# A minibinder against a bS18 acetyltransferase

The binder covered a surface formed mainly by β-strands of the [ribosomal protein bS18]-alanine N-acetyltransferase from Pseudoteredinibacter, where nonpolar side chains lay beside acidic ones. All structures and effects described here are model-based predictions, untested by experiment.

Target sequence: MSELIRPILESDLASLIQIEQQAHSHPWPVNQFSRRLNCERHLHASLEIGGQLAGYYVASQIADQAELLNIAVSPEHQGKAYGARLLKHLIAQLDPSIQEIFLEVRASNGSAIGLYEKLGFHQLGCRPNYYPCQKNGREDALLYALTLNVS

Starting binder: SELEEALKLVPKQVKIMKKNKVSEQYINLVKKEVMQLLKEGKKISVIIKQFLAQVKRVIYRVRRFNRPRYDDDDDDDDDDDEYDLFDDDLFQ

Co-folded model of the target and the binder:
């Protein structure tokens, strides 16, 4: 089965929005993707498995910092380390001047946190009761960082 | 001496990071990185310059992360992306 990571195309947007709605409790609308596909400071890629869109990321890099803005793997492709492959691809695409990459994550998202920690991300901060949660009111947002170019 | 300056500067910057709500875990990581560079025999002035720059970047990001939001449900769309890009261009 073919496995390919490539830039996101406008023709991917319909499939991408389907995954976004399935993977995230607060999905991006299509214009958030469109805007970032057309911005030079944004990095993006999709993962195809057997010609089917399986996941994607969108990130930004500005000066010496990068930020992971969105990452998703379709539910039927989860548990196969595809999130790790996407994140490793992003890190390899960063400008050499980038010193850190940052991301924000819900405290309840244990699988994503586990992935980030395995790749060397460390918790940098916490914002209590930031994200809405229908069952329990609100939950914490965590800020994670990966330091690059440390030898 | 430069070493004495570094030994005074690191605790000072640690205090500043704590005041800005940088996590203890990350502060310890930064301290460990400074110690590793000293062990590798890197020039102390280079270590201090890199450390101060790192502290500045981390504090900026935590402050941004903790900034109150008046924005709607489209916070990424209305976030300071374009504002940050413009500011970054001014520094180049």
């Amino acid at each position: 089965m073919s496995e390919l990571i490539r830039p996101i195309l406008e023709s991917d947007l319909a499939s991408l929005i389907q995954i976004e709605q399935q993977a995230h409790s607060h999905p991006w609308p299509v214009n958030q993707f469109s805007r970032r596909l057309n911005c030079e400071r944004h990095l993006h890629a999709s993962l195809e498995i057997g010609g089917q869109l399986a996941g994607y990321y969108v990130a930004s890099q500005i000066a010496d910092q990068a930020e992971l803005l969105n990452i998703a793997v379709s539910p039927e492709h989860q548990g196969k380390a595809y999130g790790a492959r996407l994140l490793k691809h992003l890190i390899a695409q960063l400008d050499p001047s980038i010193q850190e990459i940052f991301l924000e994550v819900r405290a309840s998202n244990g699988s994503a946190i586990g992935l980030y920690e395995k790749l060397g991300f460390h918790q940098l901060g916490c914002r209590p009761n930031y994200y809405p949660c229908q069952k329990n009111g609100r939950e914490d947002a965590l800020l994670y960082a990966l330091t690059l170019n440390v030898s | 001496s430069e070493l004495e300056e570094a030994l005074k500067l690191v605790p000072k910057q640690v205090k500043i990071m704590k005041k800005n709500k940088v996590s203890e875990q990350y502060i310890n990581l930064v301290k460990k990185e400074v110690m590793q560079l000293l062990k590798e025999g890197k020039k102390i002035s280079v270590i201090i310059k890199q450390f101060l720059a790192q502290v500045k970047r981390v504090i900026y990001r935590v402050r941004r992360f903790n900034r109150p939001r008046y924005d709607d449900d489209d916070d990424d769309d209305d976030d300071d992306d374009e504002y940050d890009l413009f500011d970054d261009d001014l520094f180049q």

The binder's second helix and the preceding loop lay against target residues His122 to Leu124. Its third helix ran from the target's Glu100, past Glu67 and Glu104, to Arg127. Each candidate was made from the current lead, initially the starting binder, and compared with it.

## 1. Position 50

Against the current lead, asparagine in place of Gln50 likely tied on binding. This third-helix glutamine had no stable partner, and the shorter amide only grazed the target's Ser151. The substitution was not kept.

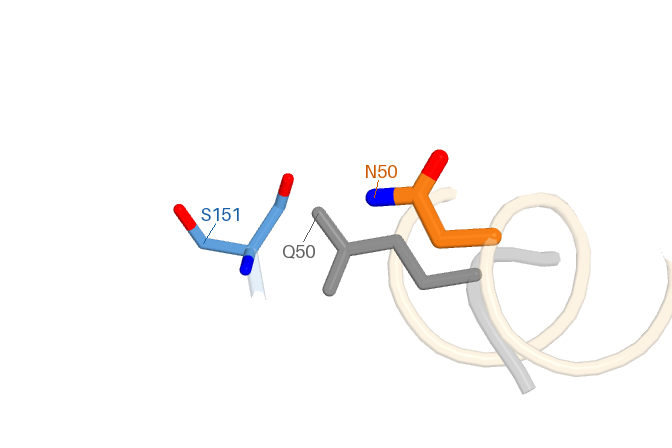
Asparagine in place of Gln50 near target Ser151, with the old side chain gray, the new one orange and target residues blue. Throughout, dashed lines are the polar contacts of just the one model drawn; a bond that most other predictions lack is treated as absent in the text.

## 2. Positions 65, 69 and 81

With asparagine in place of both Phe65 and Arg69, and arginine in place of Asp81, binding was predicted to weaken greatly. Phe65, on the third helix, had rested on the target's Glu104, Gly125 to Arg127 and Ala141 to Leu143. Asparagine hydrogen-bonded to Glu104 but covered much less of that patch. Loop residue 69 lost its hold on target Tyr130, while residue 81 remained unengaged. Losing the ring was a plausible cause, though it was not tested alone.

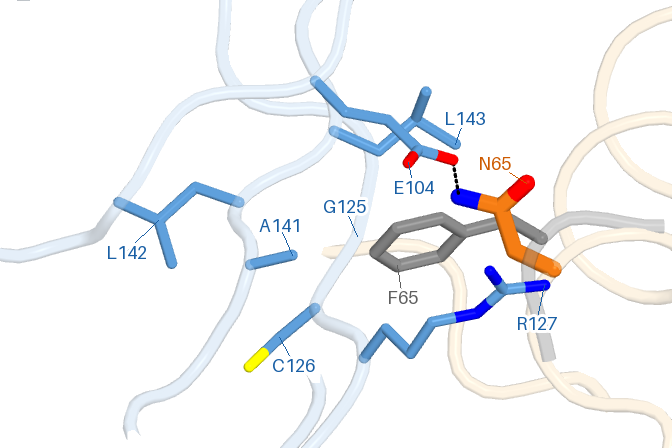
Asparagine in place of Phe65, with target Glu104, Gly125 to Arg127 and Ala141 to Leu143.

## 3. Positions 26, 29 and 68

Carrying valine in place of Tyr26 and glutamate in place of both Leu29 and Pro68, the binder was severely impaired in predicted binding. It could no longer be placed reliably. On the second helix, Tyr26 had contacted the target's His122, Leu124 and Ala145 and hydrogen-bonded to Thr147, while Leu29 leaned on His122. Loop residue Pro68 had merely brushed target Arg127. Shrinking one helix side chain and charging another probably spoiled their nonpolar face.

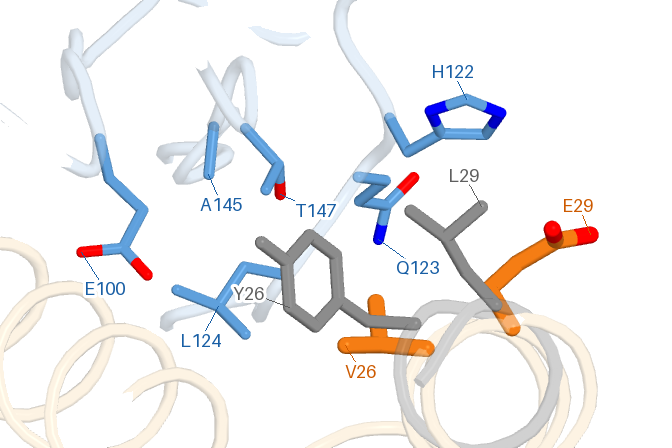
Valine in place of Tyr26 and glutamate in place of Leu29, overlaid on the earlier pose, with target His122, Leu124, Ala145 and Thr147.

## 4. Position 66

Leucine in place of Asn66 boosted predicted affinity. At the end of the third helix, asparagine had only skimmed the target's Cys126 and Arg127. Leucine settled against Arg127, whose hydrocarbon stem may suit a nonpolar neighbor. The binder also shifted: its Gln25 gained contact with target Gln123, and its Arg57 lost a backbone hydrogen bond with target Gln65. This candidate became the current lead.

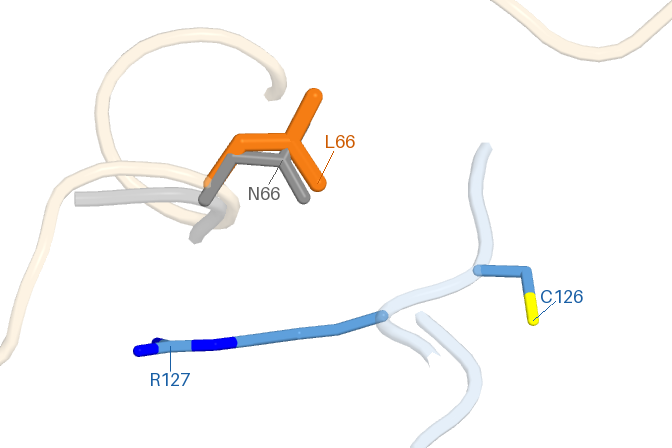
Leucine in place of Asn66, with target Cys126 and Arg127.

## 5. Positions 57, 60 and 92

With aspartate in place of Arg57, histidine in place of Tyr60 and methionine in place of Gln92, the target was expected to be bound far worse. No dependable bound arrangement emerged. Arg57, on the third helix, had lain against the target's Gln99 and formed a salt bridge with Glu100, whereas the other two residues had no lasting contacts. Aspartate probably turned attraction into repulsion.

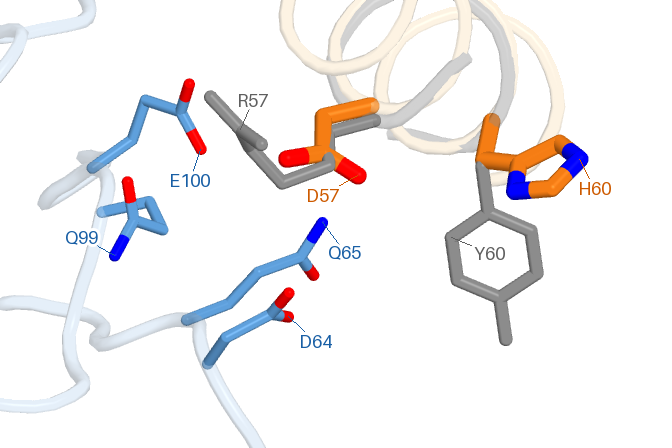
Aspartate in place of Arg57 and histidine in place of Tyr60, overlaid on the earlier pose, with target Asp64, Gln65, Gln99 and Glu100.

## 6. Positions 57, 65 and 91

Glutamine in place of Arg57, leucine in place of Phe65 and tyrosine in place of Phe91 came out far behind in predicted binding. The binder's position was again uncertain. Glutamine could not form a salt bridge with target Glu100, and leucine offered less surface than the ring. Either might have mattered more than residue 91, which had been unengaged in the tail.

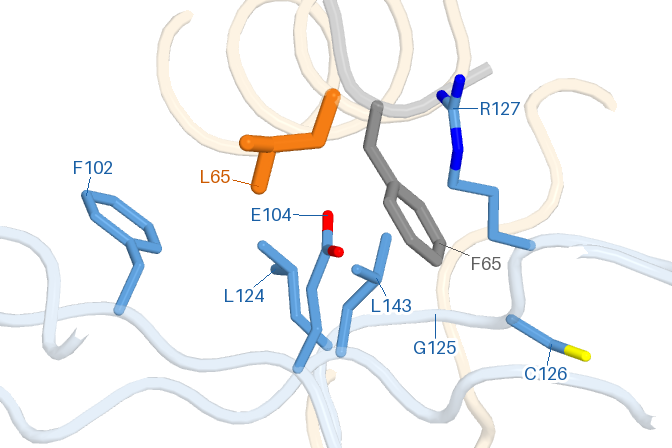
Leucine in place of Phe65, with target Phe102, Glu104, Leu124 to Arg127 and Leu143.

## 7. Positions 22, 79 and 88

Against the current lead, asparagine in place of Val22, histidine in place of Asp79 and isoleucine in place of Asp88 likely lost heavily on binding. No trustworthy complex was obtained. Loop residue Val22 had only grazed the target's Leu124, and neither aspartate in the acidic tail had a stable partner, so the contacts did not explain a loss this large.

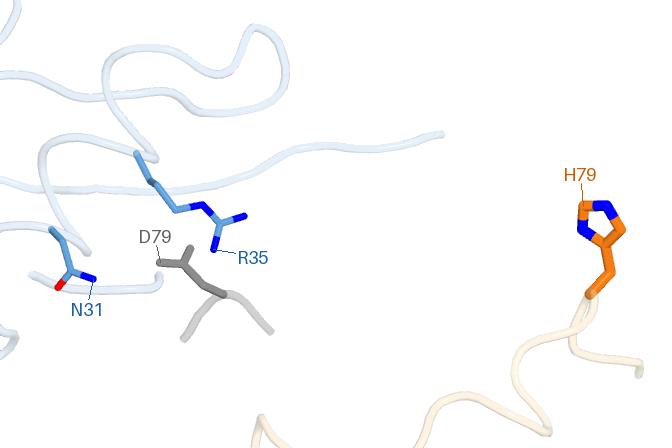
Histidine in place of Asp79, overlaid on the earlier pose, with target Asn31 and Arg35.

## 8. Position 76

With leucine in place of Asp76, binding was predicted to stay about the same. The tail aspartate had been unengaged, and leucine made only glancing contact with the target's Arg35. The current lead stood.

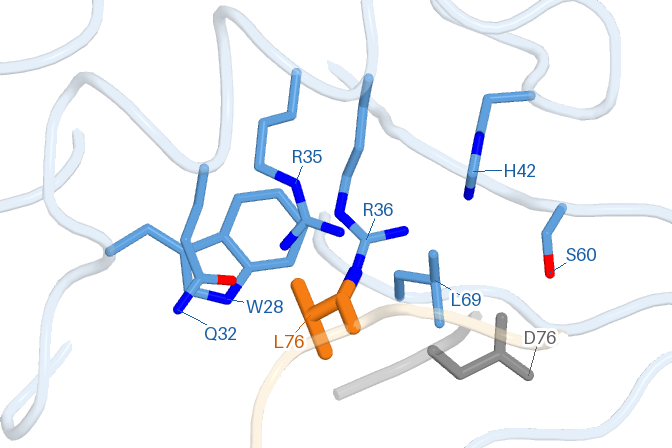
Leucine in place of Asp76, with target residues including Trp28, Gln32, Arg35 and Arg36.

## 9. Positions 19, 50 and 60

Carrying glutamine in place of Lys19, asparagine in place of Gln50 and phenylalanine in place of Tyr60, the binder was essentially unchanged in modelled binding. Only Gln50 had touched the target, faintly, at Ser151, and none of the new residues engaged it. The binder's Arg69 lost its hydrogen bond to target Tyr130 at no apparent cost. Nothing was carried forward.

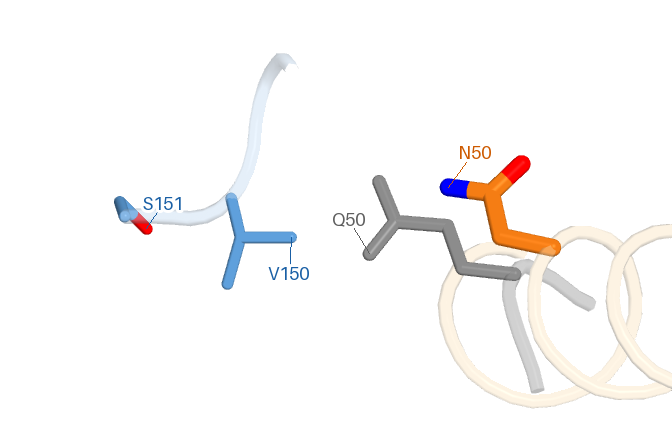
Asparagine in place of Gln50, with target Val150 and Ser151.

## 10. Position 61

Histidine in place of Arg61 compromised predicted affinity. From the third helix, arginine had formed salt bridges with the target's Glu67 and Glu104 while lying on Phe102 and Leu143. Histidine, shorter and mostly neutral, touched Glu67 and Phe102 but made neither bridge. This lone substitution suggested that the acidic site needed a long, positive side chain.

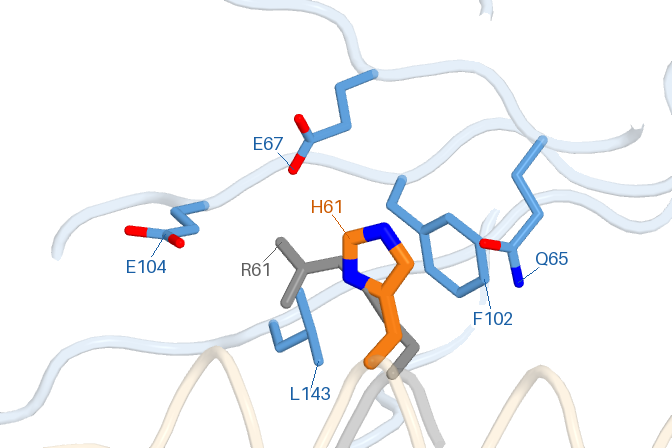
Histidine in place of Arg61, with target Gln65, Glu67, Phe102, Glu104 and Leu143.

## 11. Positions 23, 25 and 33

With threonine in place of Ser23, glutamate in place of Gln25 and glutamine in place of Glu33, the target was expected to be bound better. Loop residue Thr23 kept serine's hydrogen bonds to the backbone of target Gln123 and Leu124, and extended its packing to Gln123 and Gly125, plausibly through the added methyl group. On the second helix, Glu25 still lay against target His122 and Gln123 but lost a hydrogen bond to the latter's backbone. Residue 33 still only brushed target Thr147. No single substitution could be credited, and all three entered the current lead.

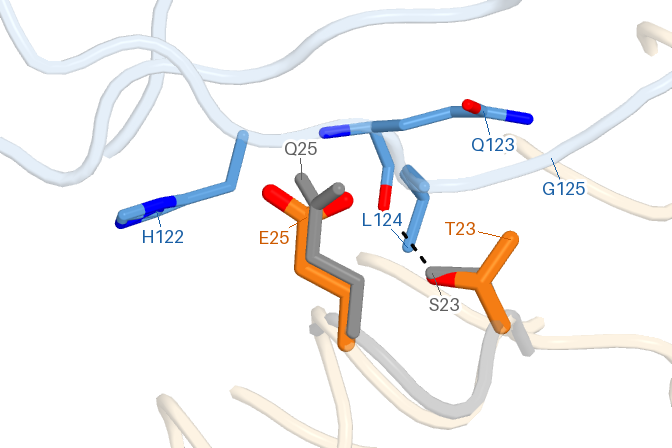
Threonine in place of Ser23 and glutamate in place of Gln25, with target His122 to Gly125.

## 12. Position 80

Leucine in place of Asp80 came out roughly level in predicted binding. The tail lost a faint contact with the target's Arg35. As the binder shifted, its Tyr26 hydrogen-bonded to target Glu100 instead of Thr147, which paired with binder Gln33. The substitution was not adopted.

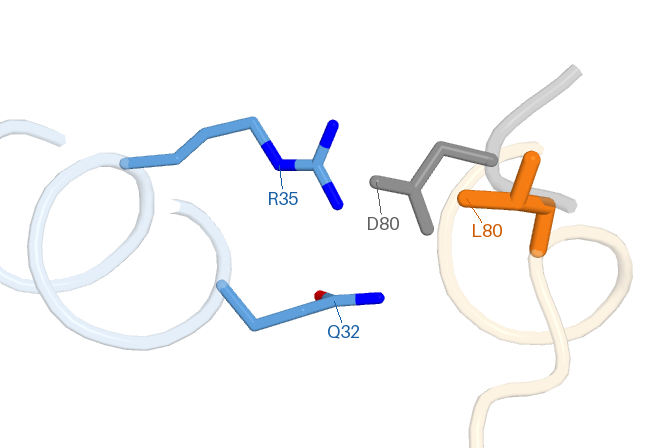
Leucine in place of Asp80, with the old binder overlaid on the new pose, near target Gln32 and Arg35.

## 13. Positions 65, 75 and 77

Against the current lead, tyrosine in place of Phe65, glutamate in place of Asp75 and methionine in place of Asp77 likely lost on binding. Tyrosine left the patch that phenylalanine had covered and only skimmed the target's Arg127. Both tail positions stayed unengaged. The site perhaps could not accommodate a hydroxyl, although that change was not isolated.

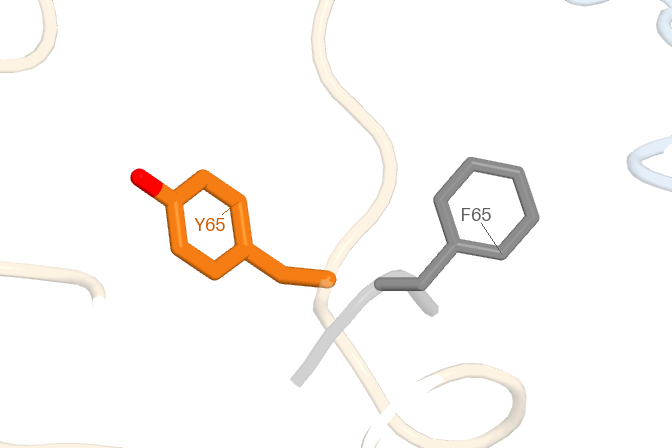
Tyrosine in place of Phe65, with the old binder overlaid on the new pose and no target residue close enough to draw.

## 14. Position 11

With alanine in place of Pro11, binding was predicted to remain about the same. Neither residue reached the target from the first helix, and the current lead was retained.

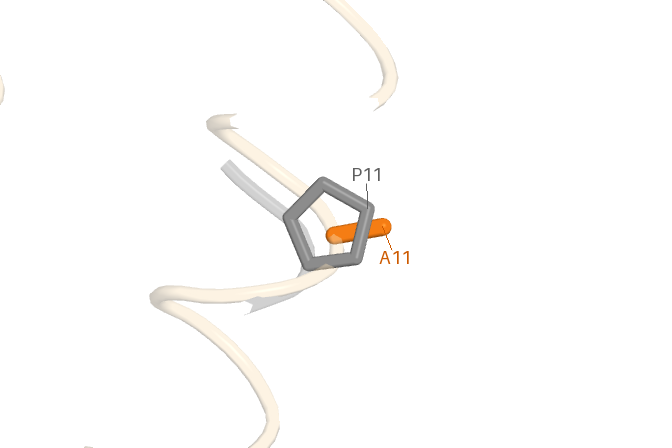
Alanine in place of Pro11, with no target residue close enough to draw.

## 15. Position 25

Carrying valine in place of Glu25, the binder was about unchanged in computed binding. Valine kept contact with the target's His122 but not Gln123, suggesting that the negative charge was dispensable. Binder Arg61 gave up its bridge to target Glu104 but kept the one to Glu67 and gained a hydrogen bond to Gln65. Glutamate was retained.

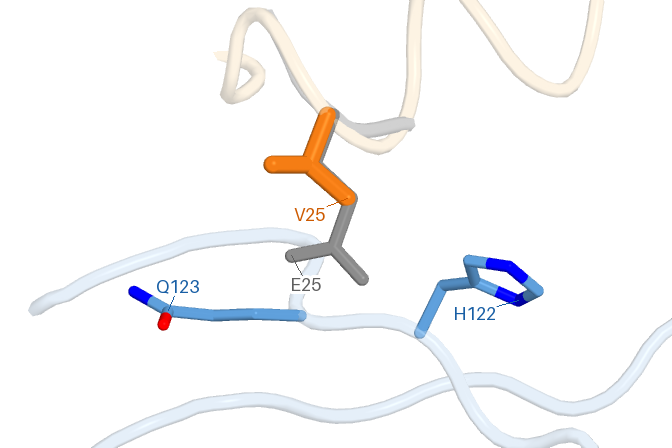
Valine in place of Glu25, with target His122 and Gln123.

## 16. Positions 64, 80 and 89

Proline in place of Arg64, glutamate in place of Asp80 and phenylalanine in place of Asp89 compromised predicted affinity. Proline removed a salt bridge to the target's Glu67 and, lacking a backbone amide hydrogen, may have distorted the third helix. Neither new tail residue engaged the target. Position 64 was the likeliest cause, but was not varied alone.

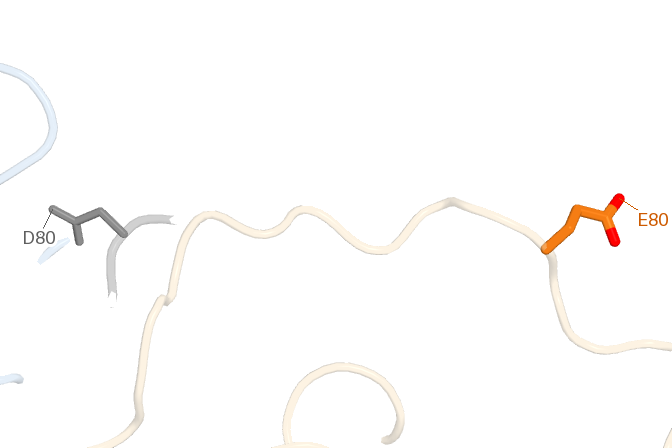
Glutamate in place of Asp80, with the old binder overlaid on the new pose and no target residue close enough to draw.

## What the target favored

Candidate 11 was the best overall, with a confidently modelled interface and better predicted binding than the starting binder. It carried Thr23, Glu25, Gln33 and Leu66.

Final binder: SELEEALKLVPKQVKIMKKNKVTEEYINLVKKQVMQLLKEGKKISVIIKQFLAQVKRVIYRVRRFLRPRYDDDDDDDDDDDEYDLFDDDLFQ

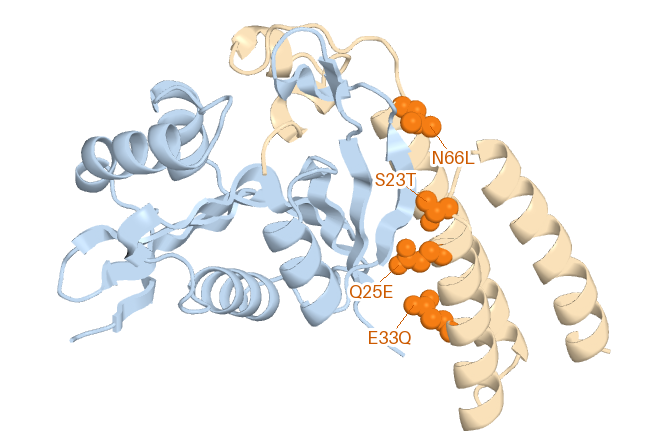
The final complex, with the target pale blue, the binder pale orange and side chains that differ from the start as orange spheres.

The predictions favored a third helix presenting arginines to the target's acids: Arg57 to Glu100, Arg61 to Glu67 and Glu104, and Arg64 to Glu67. Of these, only Arg61 was tested alone. The same helix offered phenylalanine at 65 for the patch between target Gly125 and Leu143, and leucine at 66 for target Arg127.

Around target His122 to Gly125, the favored design placed a small hydroxyl-bearing residue at binder position 23, with Tyr26 and Leu29 supplying aromatic and nonpolar bulk. Binder Val22, Val58 and Val62, the last two never varied, helped enclose target Leu124. Position 25 was more permissive, and substitutions in the first helix or acidic tail brought no predicted gain.

The predictions argued against removing the third-helix arginines, putting proline in that helix, replacing Phe65 even with leucine or tyrosine, and shrinking or charging the second helix's nonpolar face, although most of these warnings rested on combined substitutions.